Reading an antibody interface with a DUF4325 protein

Target, a DUF4325 domain-containing protein from Rhodobacterales: MTIDIAAQFSRHPSGRVEADGPDNGERFRNELLAPVLLKALDRGENQKVVVDIDGCRSFGSSFLEEAFGGLSRLPSFPFAEALEILSIRSAKPHLQIYRDAILEYLADAKTQTA

Starting antibody Fv: VH: QVQLVQSGAEVKKPGSSVKVSCKASGGIFSRFIISWVRQAPGQGLEWMGWIVVKYGVTNYAQKFQGRVIITADESSNTAYMELNSLKSEDTAVYYCAKISYYTDYSGYSYTVFVLTIWGQGTMVTVSS VL: DIVLTQTPLSLPVSLGDQASISCRSSQSLLYGGGNNYLHWYLQKPGQSPKLLIYKASSRASGVPDRFSGSGSGTDFTLKISRVEAEDLGVYFCSQSLEVLTFTFGAGTKLELK

Folding the sequences together gives this model.
């Protein structure tokens, strides 16, 4: 399963919550990322989920933290299992800093849930 | 204001299928997560499954897995629930409802999901 | 599986009475930030359910302040300070501790004596 952020959500994702704008991290997490991960883990199938960031120009740090780090704040969300099937695709050099930030937010969230 | 309006009552024979529609007005339908819940006569509420409208991602309660198909059509702002291989025990009022989320503002957002907007219900009667 | 047990199943009242309805969960519904993932719905006769209380004690929009929710962990209570005719119907507790999954108690019917 692939989530193309630019095609399926926004080319300009920014902000943490609705008050920050419509293309915010809480919305992406709740309306796309978490539902897709729940589906991919359904019945132990453990289908891989790739998040493709190459279509976006940039990302807000609060967007990335809320969207990805914030998975650990959803009640009873299978965070450890989700981390095993989730990967971030970034082919463009200028987007590598955002991929690294996502991975860092996921790692920080993992240590907080342990 | 968001409203959900469902199709009319249906009478079905055992072994057949039913497809109930749920038309949304107000809001941005592509952003909706639509849940289906049923209530047999004189009984409590039973969650069936949901769909994320824009992406077509579905999840079904274990009891209904293999018999229920939930779909959405963005062009008509309508969600559908199809229940196959009907039995008399499937006689119920079928509701669609919009899932909403609320955020606790205690510094980190902790999300709670609830069913806020309900359709009027569709009675489905399964009898010979 | 989380089981919600409501008591009583039927609660006969007179208008103006205080009413109290209990919901007990087989598992704690307390999670992150001190939040209890227990909600209350009212289904009036002939109508669809309507959200009354979320997170154990927060009133939904438009819900009168005569409705109050309390409790934590496994034990929760819905109180109506003065029952009005429009309050009659079946009250359901519900949990959403499991993300995007919903289960309901069997209901408590609030009805006139």
């Amino acid at each position: 399963m692939t989530i193309d952020i630019a095609a399926q959500f926004s080319r300009h994702p920014s902000g943490r919550v609705e008050a920050d704008g419509p293309d915010n991290g809480e919305r992406f997490r709740n309306e796309l990322l978490a539902p897709v991960l729940l589906k991919a883990l359904d019945r132990g199938e453990n289908q891989k989920v790739v998040v493709d960031i190459d279509g976006c120009r940039s990302f807000g740090s609060s967007f990335l933290e809320e969207a990805f780090g914030g998975l650990s704040r959803l009640p009873s969300f299978p965070f450890a299992e989700a981390l095993e099937i989730l990967s971030i695709r970034s082919a463009k050099p200028h987007l590598q800093i955002y991929r690294d930030a996502i991975l860092e937010y996921l790692a920080d969230a993992k240590t907080q849930t342990a | 204001q968001v409203q959900l309006v469902q199709s009319g009552a249906e009478v079905k024979k055992p072994g057949s299928s039913v497809k109930v529609s749920c038309k949304a007005s107000g809001g941005i339908f592509s952003r909706f997560i639509i849940s289906w819940v049923r209530q047999a006569p004189g009984q409590g509420l039973e969650w069936m499954g949901w769909i994320v409208v824009k992406y077509g991602v579905t999840n079904y309660a274990q009891k209904f897995q293999g018999r229920v198909i939930i779909t959405a059509d963005e062009s008509s702002n309508t969600a559908y629930m199809e229940l196959n291989s009907l039995k008399s025990e499937d006689t119920a009022v079928y509701y669609c409802a919009k899932i909403s989320y609320y955020t606790d503002y205690s510094g980190y957002s902790y999300t709670v999901f609830v069913l806020t907007i309900w359709g009027q219900g569709t009675m489905v009667t399964v009898s010979s | 599986d989380i089981v919600l047990t409501q008591t009583p199943l039927s609660l006969p009242v007179s208008l103006g009475d205080q009413a109290s309805i209990s919901c007990r969960s087989s598992q704690s519904l307390l999670y992150g930030g001190g939040n209890n993932y227990l909600h209350w719905y009212l289904q009036k006769p002939g109508q669809s359910p309507k959200l009354l209380i979320y997170k154990a004690s927060s009133r939904a929009s438009g819900v009168p302040d005569r409705f109050s929710g309390s409790g934590s962990g496994t034990d929760f209570t819905l109180k109506i300070s003065r029952v009005e005719a429009e309050d009659l119907g079946v009250y359901f507790c519900s949990q959403s501790l499991e993300v995007l999954t919903f289960t309901f108690g069997a209901g408590t019917k609030l009805e006139l004596k």

The site combines helices and loops. CDR-H2 lies against target L32, P35, V36 and K39, CDR-H3 meets a polar helical patch around E26, R29 and N30, and the light chain covers the loop around P75. Antibody residues carry VH or VL and are numbered sequentially along each chain; unprefixed residues belong to the target. All structures and binding effects here are computed rather than measured, and may be mistaken.

1. Problem: VH Y55 rests against Q8 and L32 and hydrogen-bonds to the Q8 backbone. Does VH Y55W undermine what the starting design does well? Solution: Yes, predicted binding falls, and the start remains the current lead. Tryptophan keeps the packing but loses the hydrogen bond, suggesting that the tyrosine hydroxyl matters.

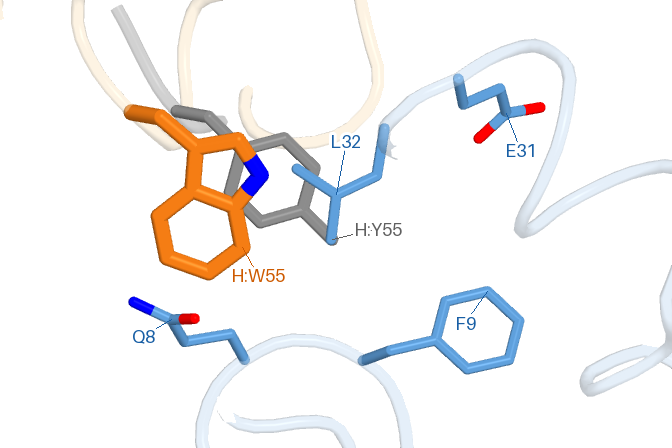
VH Y55W, with the old side chain gray, the new one orange, and target Q8, F9, E31 and L32 blue. Each close-up shows one of several predicted models, with close polar atoms joined by dashes; the text follows the consensus of the predictions, so the two can differ.

2. Problem: VH I33, in CDR-H1, only grazes N30. Is predicted binding lower or higher after VH I33M? Solution: Higher, and this mutant becomes the current lead. Methionine lightly touches N30, E31 and P35. Its flexible, unbranched chain may fit the helix better, though such faint contacts do not fully explain the gain.

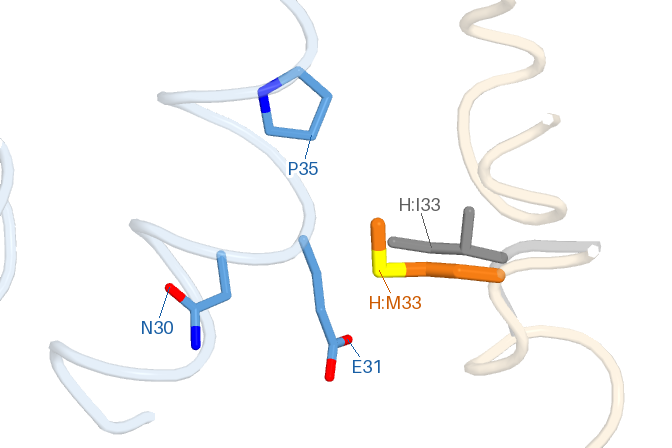
VH I33M beside target N30, E31 and P35.

3. Problem: In CDR-H3, VH Y101 lies against E26, N30 and E31, hydrogen-bonding to E31, while VH Y108 contacts E65 and R73. Does VH Y101R + VH Y108Q help or hurt? Solution: It hurts predicted binding badly and is dropped. Arginine forms a salt bridge with E31 but leaves E26, glutamine keeps only R73, and light-chain hydrogen bonds to L74 and S76 disappear. A new charge pair apparently cannot cover these losses, though neither change can be blamed alone.

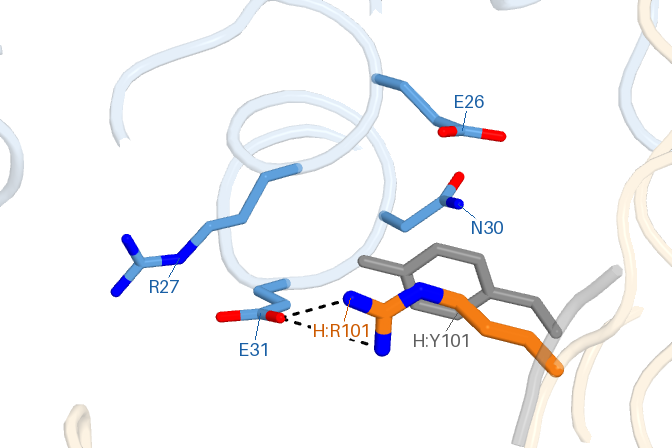
VH Y101R with target E26, R27, N30 and E31.

4. Problem: VH T58, in CDR-H2, now scarcely reaches K39, and VH T111, in CDR-H3, hydrogen-bonds to R29 and touches L74. Could you say whether VH T58D + VH T111S is favourable for binding? Solution: Yes, it is predicted to be favourable, and both changes join VH I33M in the current lead. Aspartate forms a salt bridge with K39, while serine hydrogen-bonds to E26, R29 and N30. Charge pairing, an easier fit without threonine's methyl group, or both could account for the gain.

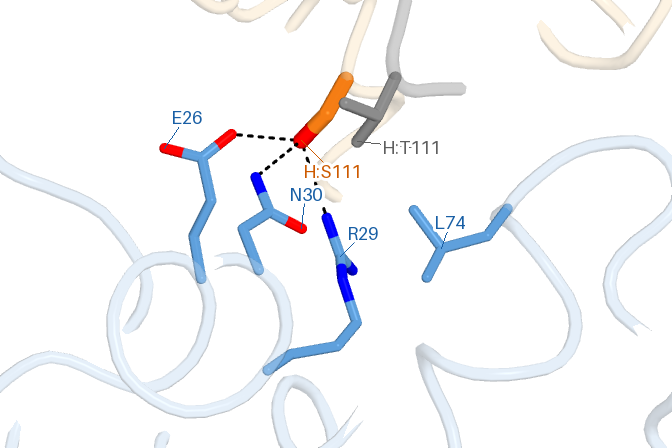
VH T111S among target E26, R29, N30 and L74.

5. Problem: VH N59, in CDR-H2, hydrogen-bonds to D42, and VH Y101 spans E26, N30 and E31. Would VH N59Y + VH Y101S tighten or loosen the grip? Solution: Neither, by prediction, so the current lead stays. The new tyrosine lies along L38, K39 and D42, while serine just brushes N30. Packing gained in one place may offset packing lost in the other.

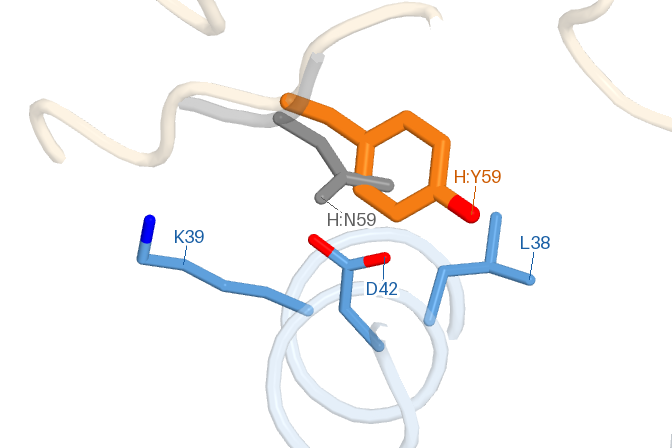
VH N59Y alongside target L38, K39 and D42.

6. Problem: VH M33 now leans on E31, and VH S111 hydrogen-bonds to E26, R29 and N30. Does VH M33F + VH S111T undermine the current lead? Solution: Yes, modelled binding weakens, and the pair is set aside. Phenylalanine contacts P35 instead of E31. Threonine regains L74 but hydrogen-bonds only to R29. This fits a preference for serine over threonine, although the phenylalanine may share the cost.

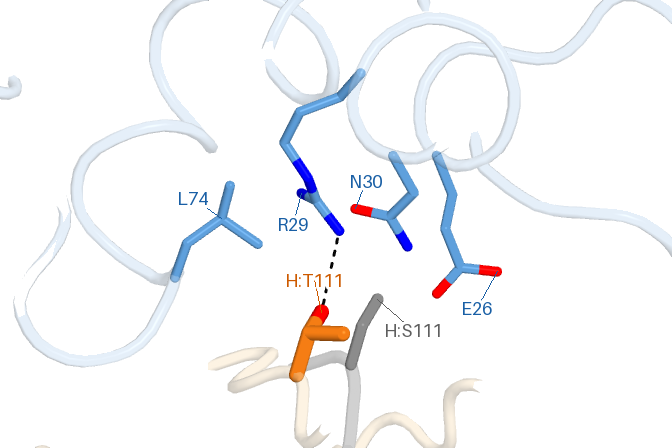
VH S111T with target E26, R29, N30 and L74.

7. Problem: VH S111 sits against E26, R29 and N30, while VL Y31, in CDR-L1, hydrogen-bonds to the S72 backbone and rests on R73 and P75. Is predicted binding lower or higher after VH S111Y + VL Y31V? Solution: Far lower, and the current lead stands. The new tyrosine still hydrogen-bonds to E26 and R29, but VH T103 loses E26, and valine makes no lasting target contact. Crowding in CDR-H3 and lost light-chain contact may both contribute.

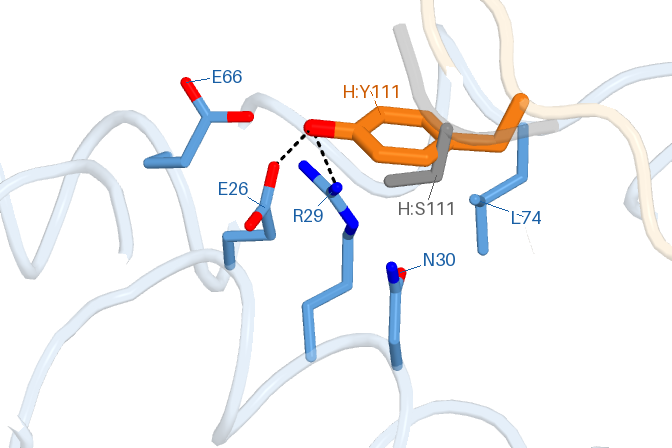
VH S111Y amid target E26, R29, N30, E66 and L74.

8. Problem: VH Y110, in CDR-H3, lies against R73, and VL Y37, in CDR-L1, against P75. Does VH Y110D + VL Y37D help or hurt? Solution: It hurts computed binding and is not kept. VH D110 hardly reaches R73 despite its opposite charge. VL D37 still touches P75, but light-chain hydrogen bonds to S72 and S76 are lost. This stretch probably prefers broad rings to short carboxylates, which are costly to remove from water.

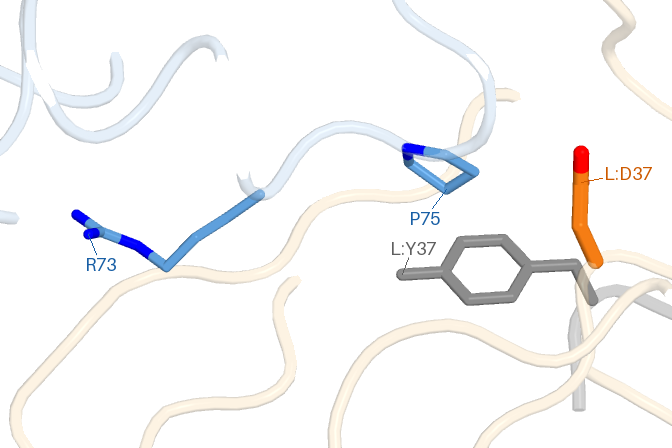
VL Y37D near target R73 and P75.

9. Problem: VH T103, in CDR-H3, packs against and hydrogen-bonds to E26, and VH S111 bonds to E26, R29 and N30. Would you call VH T103I + VH S111G favourable? Solution: It is predicted to be neutral, leaving the current lead in place. Isoleucine only skims E26 and glycine has no steady contact, but VH Y101 gains a hydrogen bond to R29 and VH Y105 gains another to E26. Neighbours may compensate, so the serine's small size could matter more than its hydroxyl.

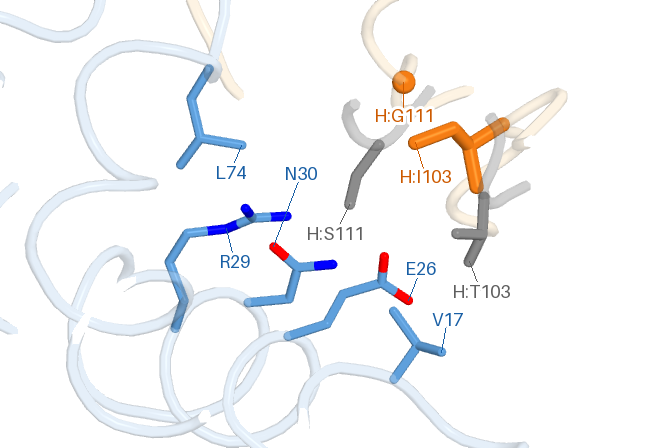
VH T103I + VH S111G with target V17, E26, R29, N30 and L74.

10. Problem: VH F29, in CDR-H1, has no persistent target contact, while VH T103 engages E26. Would VH F29I + VH T103S tighten or loosen the modelled grip? Solution: Neither, and the mutant is not adopted. Isoleucine likewise stays off the target, and serine keeps the hydrogen bond to E26, so threonine's methyl group seems dispensable. VH R31 loses both its attraction to E31 and its close approach to the like-charged R27, effects that may cancel.

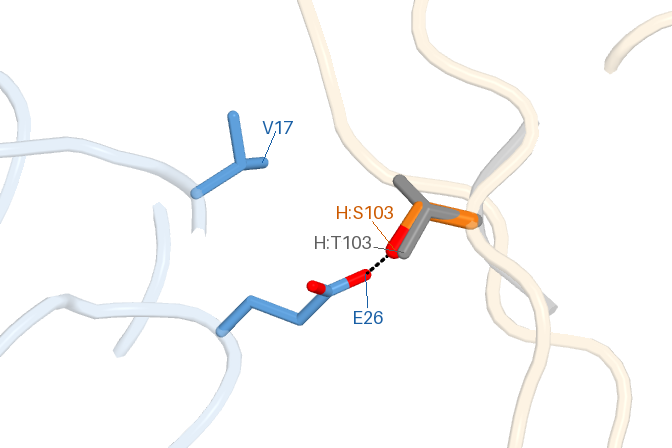
VH T103S beside target V17 and E26.

11. Problem: VH V57, in CDR-H2, nestles against P35, V36 and K39, and VH S111 against E26, R29 and N30. Does VH V57F + VH S111F undermine the current lead? Solution: Yes, severely in the prediction, and it is discarded. No reliable bound arrangement emerges, so the new contacts cannot be read. The rings plausibly overfill spaces suited to smaller residues, but either change could be responsible.

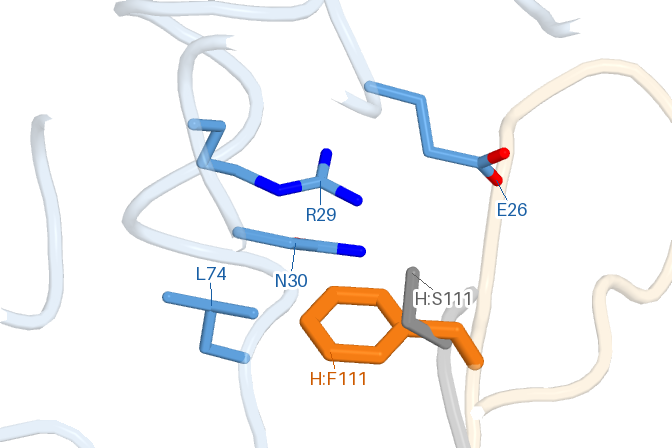
VH S111F with target E26, R29, N30 and L74.

12. Problem: VH Y110 rests against R73. Is predicted binding lower or higher after VH Y110F? Solution: Essentially the same, so the current lead keeps tyrosine. Phenylalanine preserves the R73 contact. Because this change removes only the hydroxyl, it suggests that the ring does the work, consistent with the poorer aspartate pair in mutant 8.

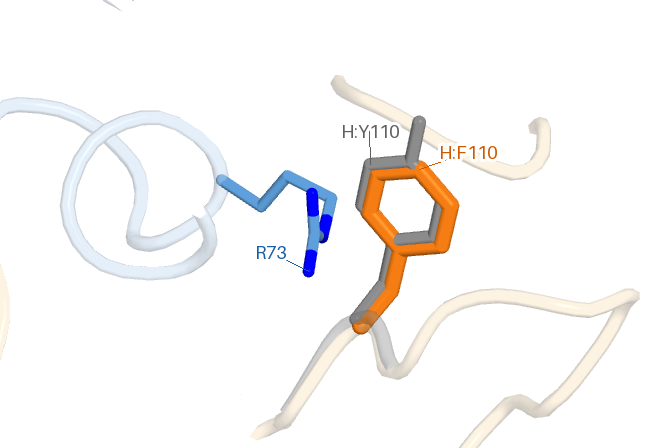
VH Y110F next to target R73.

13. Problem: VH S111 hydrogen-bonds to E26, R29 and N30, and VL E98, in CDR-L3, grazes P75 and S76. Does VH S111A + VL E98Q help or hurt? Solution: Neither, as computed, and the current lead is unchanged. Alanine lightly touches serine's former partners and P75, while glutamine stays as peripheral as glutamate. Again a small residue seems acceptable at VH 111 even without side-chain hydrogen bonds.

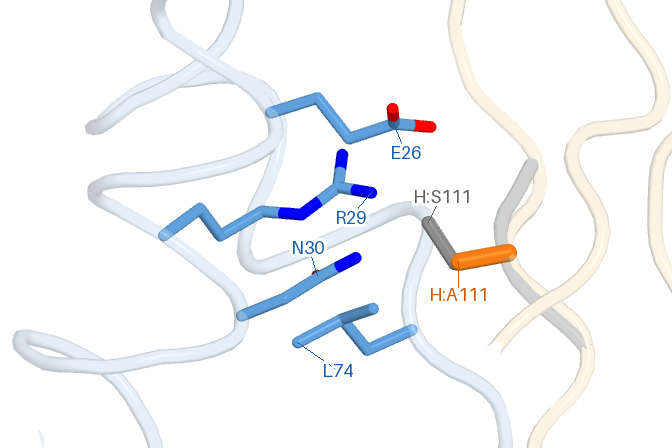
VH S111A among target E26, R29, N30 and L74.

14. Problem: VH R31, in CDR-H1, forms a salt bridge with E31 but also presses against positively charged R27. Could you say whether VH R31Y is favourable? Solution: It is neither favourable nor harmful to predicted binding, and is not carried forward. Tyrosine keeps the packing against R27. Losing the salt bridge probably balances relief from charge repulsion. CDR-H3 contacts with R16 also vanish, at no evident net cost.

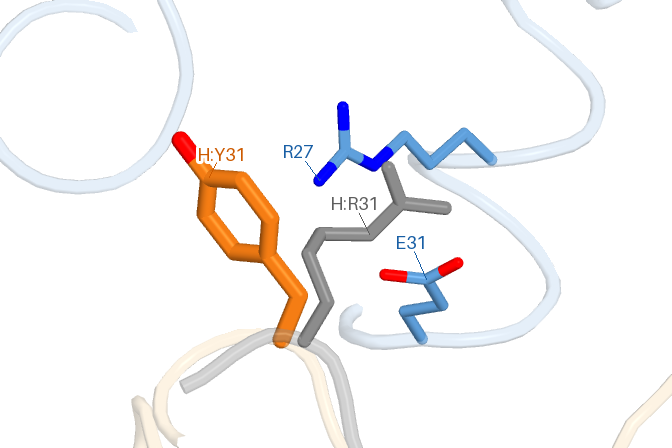
VH R31Y with target R27 and E31.

15. Problem: VH S109, in CDR-H3, hydrogen-bonds to E26 and R29 and, through its backbone, to E66. VL Y31 contacts S72, R73 and P75. Would VH S109E + VL Y31E tighten or loosen the grip? Solution: It is expected to loosen it, so the current lead holds. VH E109 loses those hydrogen bonds and lies against R16 and the like-charged E66. VL E31 keeps P75 and bonds to the S76 backbone instead of S72. Repulsion from E66 is a likely cost, though the pair does not isolate it.

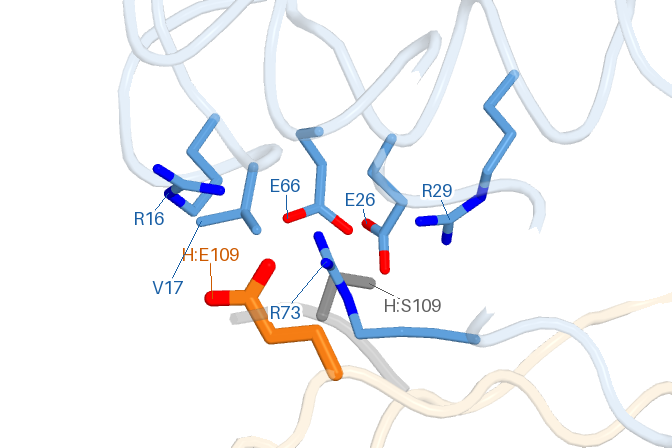
VH S109E amid target R16, V17, E26, R29, E66 and R73.

16. Problem: VH T103 offers E26 both packing and a hydrogen bond. Does VH T103N undermine that arrangement? Solution: No, predicted binding keeps pace, and the current lead is retained. Asparagine makes the same kinds of contact with E26. Together with the isoleucine and serine mutants, this suggests a tolerant position.

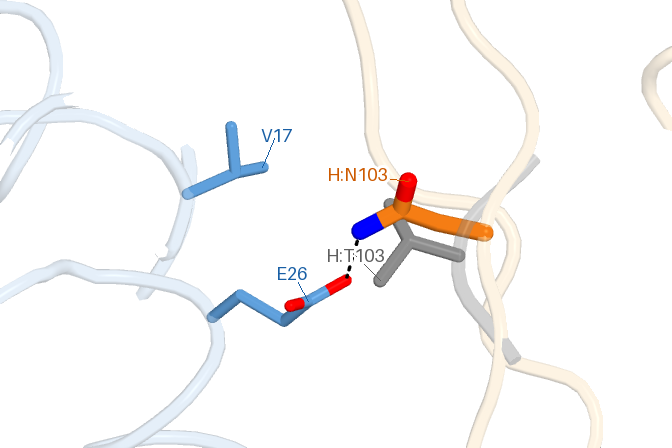
VH T103N near target V17 and E26.

17. Problem: VL Y31 covers R73 and P75 and hydrogen-bonds to the S72 backbone. Is modelled binding lower or higher after VL Y31R? Solution: Neither, and tyrosine stays. Arginine keeps only P75, which VL V99 now also touches. Its long chain may replace enough of the ring's surface. Tyrosine thus appears dispensable, which cautions against blaming mutants 7 and 15 on its loss alone.

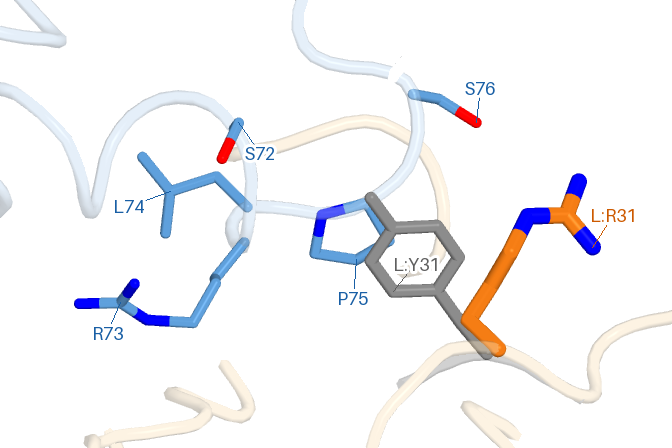
VL Y31R alongside target S72, R73, L74, P75 and S76.

The best design overall is mutant 4, carrying VH I33M + VH T58D + VH T111S. It is predicted to bind far better than the start, with a confidently modelled interface.

Final antibody Fv: VH: QVQLVQSGAEVKKPGSSVKVSCKASGGIFSRFMISWVRQAPGQGLEWMGWIVVKYGVDNYAQKFQGRVIITADESSNTAYMELNSLKSEDTAVYYCAKISYYTDYSGYSYSVFVLTIWGQGTMVTVSS VL: DIVLTQTPLSLPVSLGDQASISCRSSQSLLYGGGNNYLHWYLQKPGQSPKLLIYKASSRASGVPDRFSGSGSGTDFTLKISRVEAEDLGVYFCSQSLEVLTFTFGAGTKLELK

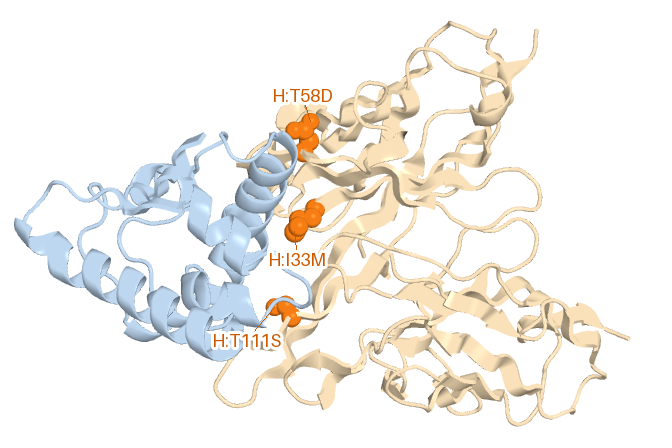
The whole final complex, with the target pale blue, the antibody pale orange, and side chains that differ from the start as orange spheres.

What, then, does this target want? Along its helices, the predictions favour flexible methionine at VH 33 and tyrosine over tryptophan at VH 55, each supported by a single change. They also favour aspartate at VH 58, facing K39, together with a small residue at VH 111, facing E26, R29 and N30. Serine serves there, and mutants carrying alanine or glycine keep pace. Hydrophobic VH W50, VH V52 and VH V57 cover P35 in the best model.

Around R73 and P75, the predictions favour broad packing surfaces: tyrosine or phenylalanine at VH 110, tyrosine or arginine at VL 31, and probably the existing tyrosines at VH 108 and VL 37. VH 31 and VH 103 allow some variety.

The warnings come mostly from paired changes, so individual blame is uncertain. The predictions favour avoiding bulky rings at VH 111 and VH 57, an acid at VH 109 beside E66, aspartates in place of the rings against R73 and P75, and the joint replacement of the tyrosines at VH 101 and VH 108 with flexible polar chains.